Interviewer: How does a small protein grip a surface where an exposed strand and nonpolar side chains lie among charged residues? That is the problem at this site on a predicted RNA methylase from Methanopyri.

The target sequence: MIDRRLAMELDGLEGFPEPKLSLEQYETPGEIVRVLLSIADREFGLECSRVLDLGAGTGRIGIGAALAGACEVTCVEVDSKAVEVARRNVKRAGVEDRVEVVEADVRDFEPEDQYDVTIMNPPFGAQRRGADRPFVEVALEASSGVVSLHRAGTEEFWKRRARELGATCDAIGVVRFPIPAMYPHHRSRIRHVDAVVLVFKKVD

The starting minibinder, 71 residues long: DNIIEVTLKDKDGKPVTFKFDLDNKIVEVTSPDDIDYVIIILEEPKDGHLYVTITVTDKDGNVAEVEVRKD

Co-folded model of the target and the binder:
Amino acid sequence: MIDRRLAMELDGLEGFPEPKLSLEQYETPGEIVRVLLSIADREFGLECSRVLDLGAGTGRIGIGAALAGACEVTCVEVDSKAVEVARRNVKRAGVEDRVEVVEADVRDFEPEDQYDVTIMNPPFGAQRRGADRPFVEVALEASSGVVSLHRAGTEEFWKRRARELGATCDAIGVVRFPIPAMYPHHRSRIRHVDAVVLVFKKVD
Amino acid sequence: DNIIEVTLKDKDGKPVTFKFDLDNKIVEVTSPDDIDYVIIILEEPKDGHLYVTITVTDKDGNVAEVEVRKD
């Protein structure tokens, strides 16, 4: 069931011990993961699906997909420390029989078989311009559909880019959510992320 | 053209006003210090119409939700 109980369970998972600014690391709030999963289920179906989670961090999206009924989930993450946390979270959530965590740079990830859907929260490019482009490119190569978070205001860029990659892109939602500020002094301990939820579909 | 202003009330009856452009999905909130989550989702069409669900959660966890006809 893709509901608030699922969101609360995901919020209880272990987070980044030392989040890296250069990788734009933060825990995707469980409620936002629930929204992404609900959209993915509506658009593509999650029950017994093959799901890809690119830039998985500590695994909330991929674990959430498995808890929502996906039969096979691959979480791809470049940060070895985040991978170790994600593997502990997979075990804690009881989904180790369905979720695999792969330590890899997204640019080096070459899936042998197609996924039904990629669900992801890639870096927005605040630290490196265009950091999210390889994620979308790999997701569209690897899966029939994509549900992804991106910086609010990038909708038209992604619609054009999707056409270049043989896909459509629709903005299905807009979200604002809180994350911890990265600064140790904590003068502003919370900051808000403004993001658009994009759905990509391959054009046959 | 497609700008909608919506006022919700939290559990204490305090008004929370936001507006958005249905085409561009821009959100403006009257009380930004009190609002943690804003979630605006385009729903599947029903009865030939498009609906948007707007969910607002404040810093204390109070939730208000409304469905608004987009078209």

Designer: It begins by pairing its fourth strand with the target's strand. All structures and binding effects here are computed, not measured. Each candidate is compared with the template, the best design so far.

Interviewer: What does the loop replacement E44D do?

Designer: It is predicted to impair binding. Binder Glu44 rests against target Arg42 and forms a salt bridge with it. The shorter aspartate keeps only the bridge, the binder shifts, and its Leu42 and Glu43 lose their bonds to that arginine. Reach may matter here.

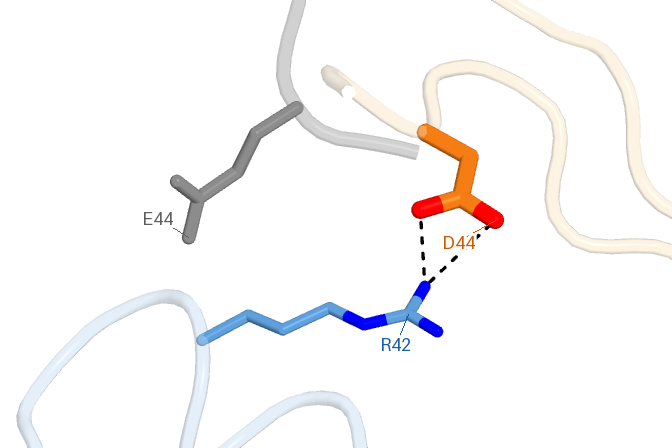
E44D near target Arg42, with the old binder overlaid on the new pose, the old side chain gray, the new orange and the target blue. In every panel, a dashed line is a polar contact in that particular model; a bond that most other predictions lack is treated as absent in the text.

Interviewer: And N24R, I39L, I41D and E43Q together?

Designer: That candidate ranks far worse, with no reliable placement. In the template, binder Ile39 and Ile41 both touch target Val35, while binder Glu43 pairs with target Arg42. Aspartate beside a nonpolar valine is a plausible cost, but no replacement is isolated.

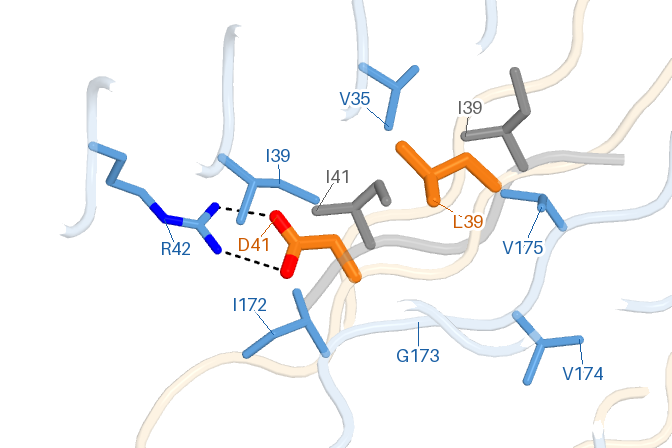
I39L and I41D near target Val35, Ile39, Arg42 and Val175.

Interviewer: What about I39N alone?

Designer: The predicted effect is strongly negative. Binder Ile39 nestles against target Glu31, Ile32, Val35 and Val175, between helix and strand. With asparagine, no convincing complex emerges, presumably because a polar amide suits this largely greasy patch poorly.

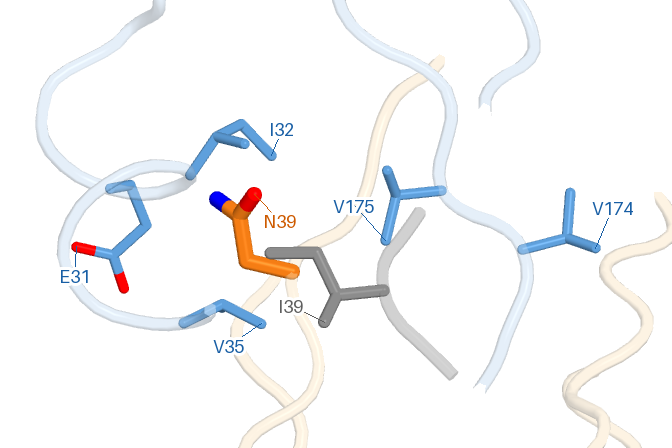
I39N among target Glu31, Ile32, Val35 and Val175.

Interviewer: How do Y37R, V38E, I40L and V63Q fare?

Designer: They are predicted to be severely damaging, leaving the pose uncertain. Binder Tyr37 ordinarily covers target Pro29, Ile32, Phe177 and Pro178, and binder Val38 and Ile40 pair with the target backbone. Trading the ring for a charge may hurt, although the other replacements could contribute.

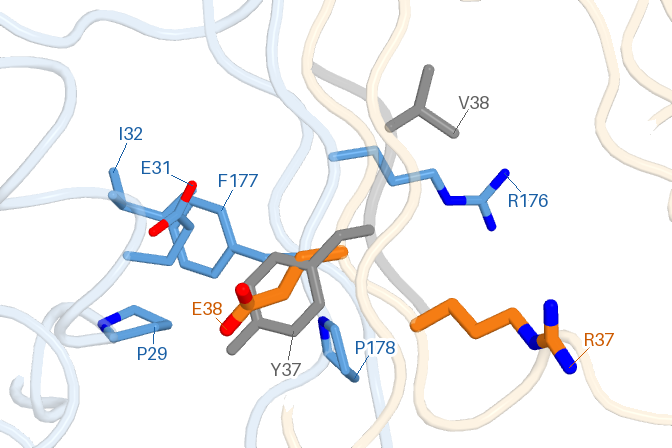
Y37R and V38E near target Pro29, Ile32, Arg176 and Phe177.

Interviewer: And K25L, Y37F, I39L and I40K?

Designer: This set also ranks far worse and finds no dependable pose. It removes the hydroxyl of binder Tyr37, changes the branching at position 39 and adds a charge to the pairing strand. Their separate effects remain unknown.

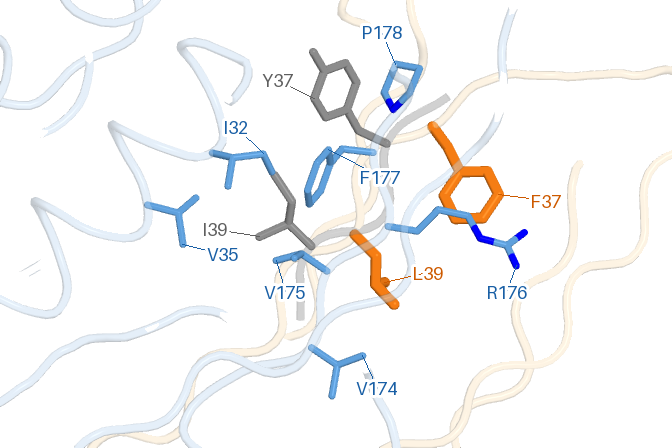
Y37F and I39L, overlaid on the earlier pose, near target Ile32, Val35 and Phe177.

Interviewer: What happens with L42E?

Designer: It is predicted to be damaging. Binder Leu42 makes backbone hydrogen bonds to target Ile172 and Arg42, whereas glutamate only grazes target Val35, Ile39 and Ile172. The binder moves, and its Tyr37 loses much of its packing. A charge at this end of the strand probably fits those nonpolar neighbours badly.

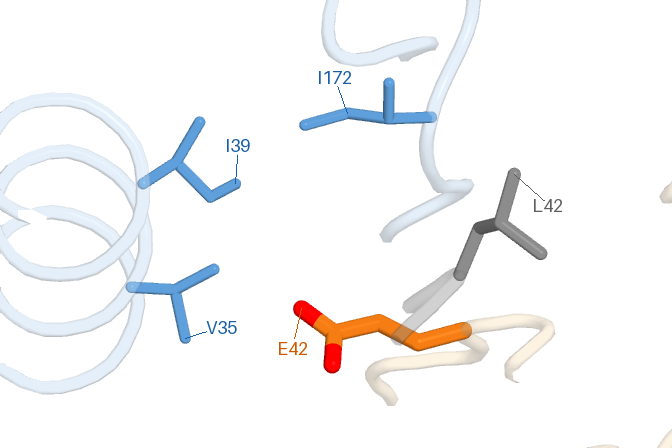
L42E beside target Val35, Ile39 and Ile172.

Interviewer: What of K25R, in the third strand?

Designer: It is predicted to be tolerated, ranking about level. Binder Lys25 brushes target Ala171 and Val174, and arginine brushes target Glu155 instead. One faint contact gives way to another, and the template stays unchanged.

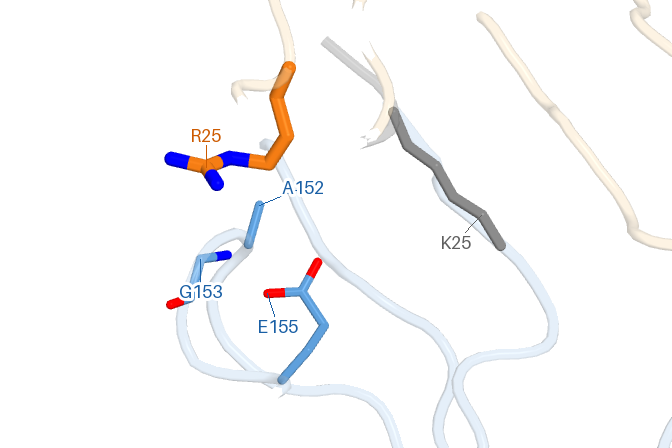
K25R near target Ala152, Gly153 and Glu155, with the old binder overlaid on the new pose.

Interviewer: How about F18V, S31N, L42I and E67R?

Designer: They are predicted to improve binding, and all four enter the template. Binder Ile42 keeps leucine's backbone bonds and adds packing against target Ile172, though binder Glu43 loses its salt bridge. The other three positions make no lasting target contact. Isoleucine branches near the backbone and generally suits strands, so it may help, but the gain belongs to the group.

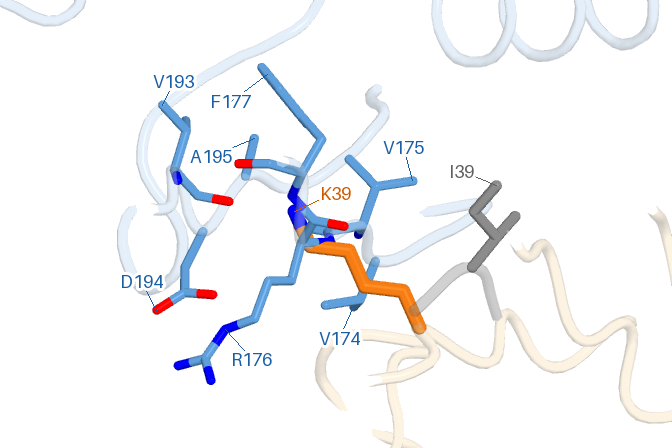
Interviewer: Before that change of template comes I39K, made on the starting design. How does it compare?

Designer: It ranks far worse, with no trustworthy pose. Lysine puts a charge where binder Ile39 meets target Ile32, Val35 and Val175, and burying it is probably costly despite nearby Glu31.

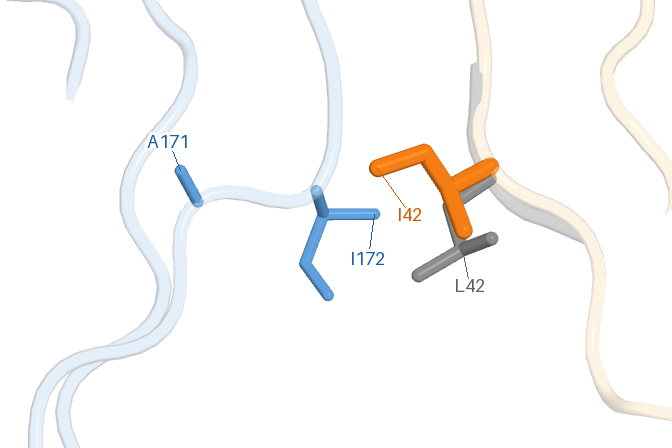
Interviewer: What do N24D, K25D, Y37D and V38I do to the new template?

Designer: Their predicted effect is strongly negative, and the binder has no clear placement. In this template, binder Lys25 touches target Val174, and Tyr37 still covers its nonpolar patch. Small, charged aspartates seem poor substitutes, though the loss cannot be assigned to one.

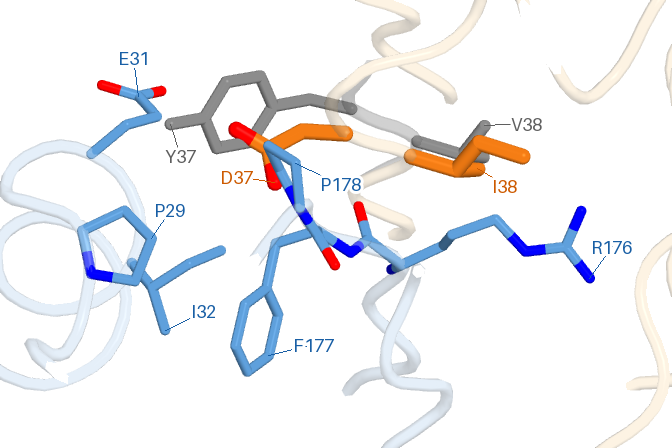
Y37D and V38I, overlaid on the earlier pose, near target Pro29, Glu31, Arg176 and Phe177.

Interviewer: And E65T, in the sixth strand?

Designer: It is predicted to be advantageous and joins the template. Neither side chain steadily touches the target, so direct contact does not explain the gain. Elsewhere, binder Lys25 gains a salt bridge to target Glu155, and binder Val38 and Ile40 settle against target Arg176 and Val174, respectively. Binder Ile42 gives up its hydrogen bond to target Arg42.

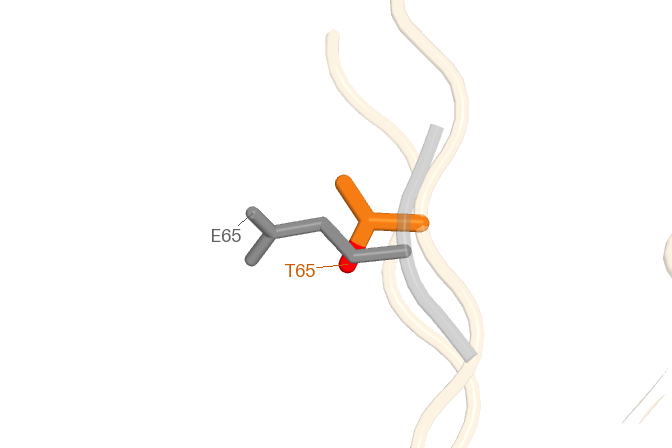
E65T, with no target residue close enough to draw.

Interviewer: What does N24D do by itself?

Designer: It is predicted to impair binding greatly. Binder Asn24, in a loop, only skims target Gly153. With aspartate, a backbone hydrogen bond to target Arg176 appears, but the pose changes and binder Lys25 and Asp36 lose packing. The new bond apparently cannot repay those losses.

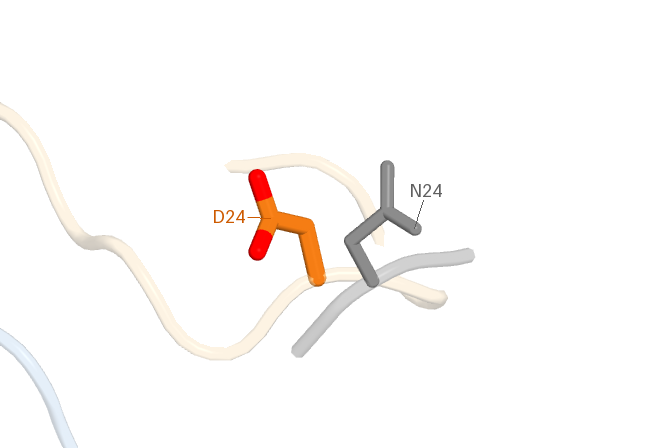
N24D, with the old binder overlaid on the new pose and no target residue close enough to draw.

Interviewer: How does I40M compare?

Designer: It ranks far worse. Methionine retains isoleucine's backbone bond and packing with target Val174, yet the binder shifts and its Lys25 loses contacts with target Glu155 and Ala171. The longer, more flexible side chain may disturb the neighbouring strand's fit.

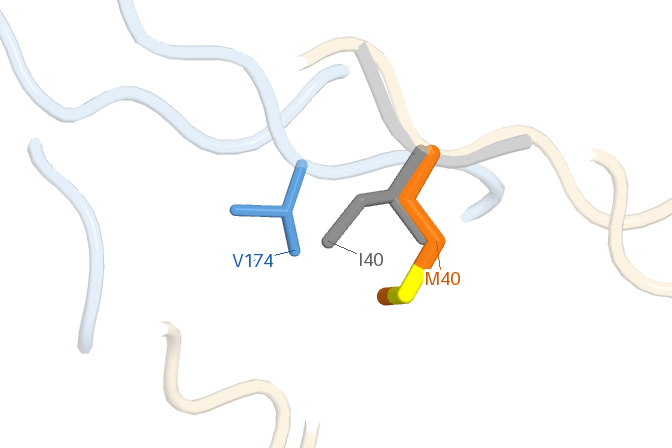
I40M beside target Val174.

Interviewer: What about D23N, K25G, V27A and I35M?

Designer: Together they are predicted to be very damaging. Binder Lys25 lies across target Glu155, Ala171, Val174 and Val196, and binder Val27 meets target Val174 and Arg176. Glycine and alanine leave only glancing contacts. Position 23 stays marginal, and Met35 keeps the backbone bond to target His192. Lost third-strand packing and the missing salt bridge are likely costs, despite some contacts gained elsewhere.

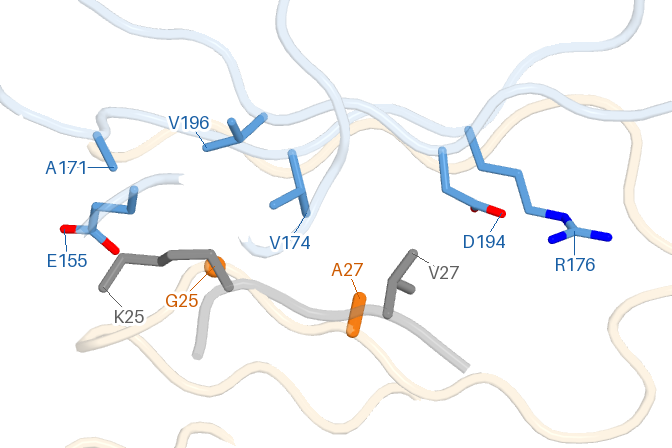
K25G and V27A near target Glu155, Ala171, Val174 and Arg176.

Interviewer: And K25M, V27T, I39E and I42L?

Designer: The predicted effect is sharply negative, with no credible pose. Methionine cannot make lysine's salt bridge, and binder Glu39 would face target Val35, Val175 and the like-charged Glu31. Either could hurt, as could the altered packing at binder positions 27 and 42.

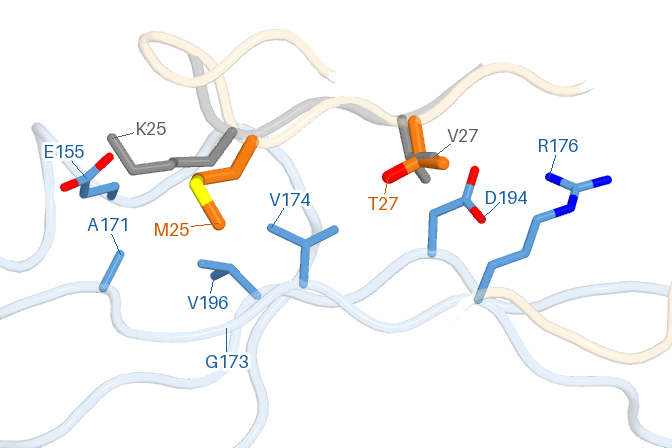
K25M and V27T, overlaid on the earlier pose, near target Glu155, Val174 and Arg176.

Interviewer: What follows from Y37W?

Designer: It is predicted to impair binding severely. Tryptophan keeps most of tyrosine's partners, exchanging target Glu31 for Val175. However, the binder repositions, and its third strand trades packing on target Glu155, Ala171 and Val174 for backbone bonds to target Arg191 and Val193. The larger ring may not fit the original arrangement.

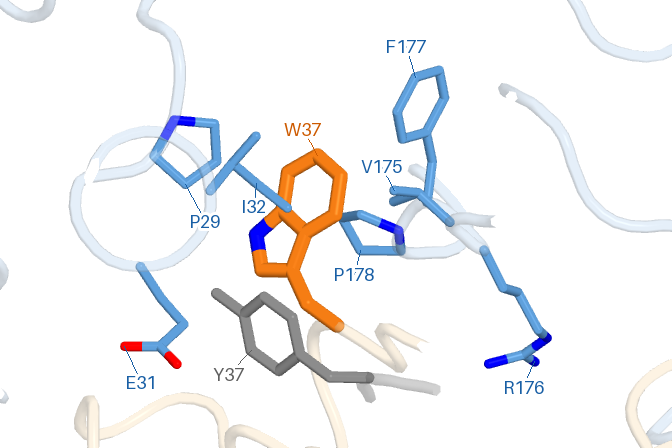
Y37W among target Pro29, Ile32, Val175, Phe177 and Pro178.

Interviewer: And I39M?

Designer: That candidate ranks far worse. Methionine still touches target Glu31 and Val175 but loses isoleucine's contact with Val35, while binder Lys25 and Ile40 also lose some packing. This suggests that the position needs a particular shape as well as nonpolar character.

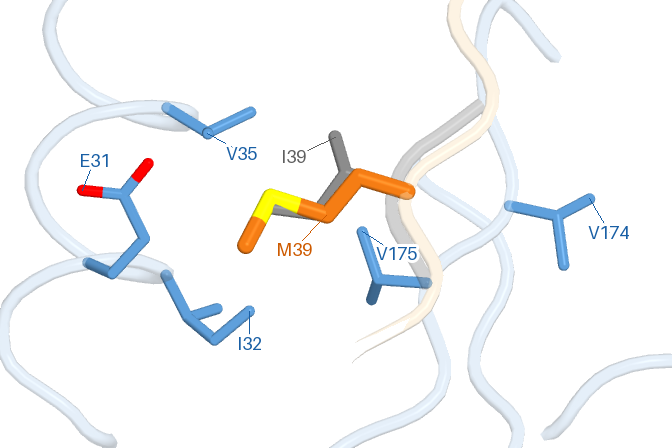
I39M near target Glu31, Ile32, Val35 and Val175.

Interviewer: Which design comes out best overall?

Designer: The one carrying F18V, S31N, L42I, E65T and E67R. It ranks far better than the start, and its interface is confidently predicted.

Its sequence: DNIIEVTLKDKDGKPVTVKFDLDNKIVEVTNPDDIDYVIIIIEEPKDGHLYVTITVTDKDGNVATVRVRKD

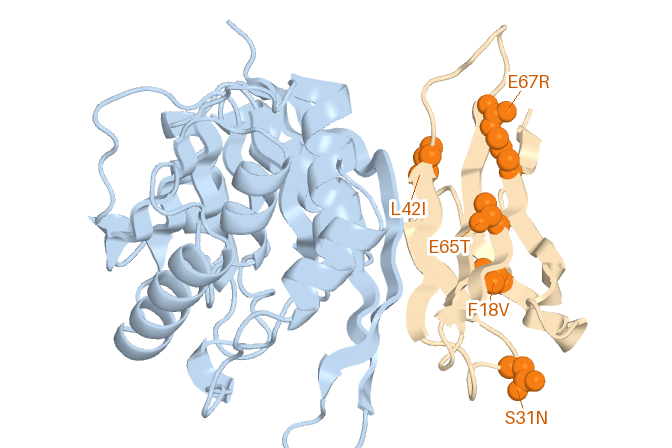
The final complex, with the target pale blue, the binder pale orange and side chains that differ from the start as orange spheres.

Interviewer: What does this target want from a binder?

Designer: The predictions favor a strand whose positions 38, 40 and 42 pair with the backbone of target Arg176, Val174 and Ile172, with valine or isoleucine adding close packing. Binder Tyr37 supplies a ring for the patch around target Phe177, and binder Ile39 supplies a branched nonpolar side chain between helix and strand. Alongside, binder Phe20, Lys25 and Val27 cover target Val174, with the lysine long enough to reach target Glu155.

They disfavor polar or charged side chains at binder position 39, glutamate at 42, aspartate at 24 or 44, and probably very small residues at 25 and 27. Hydrophobicity alone is not enough, since tryptophan at 37 and methionine at 39 or 40 all rank far worse. The favored side chains fill their patches while leaving the paired strands in place.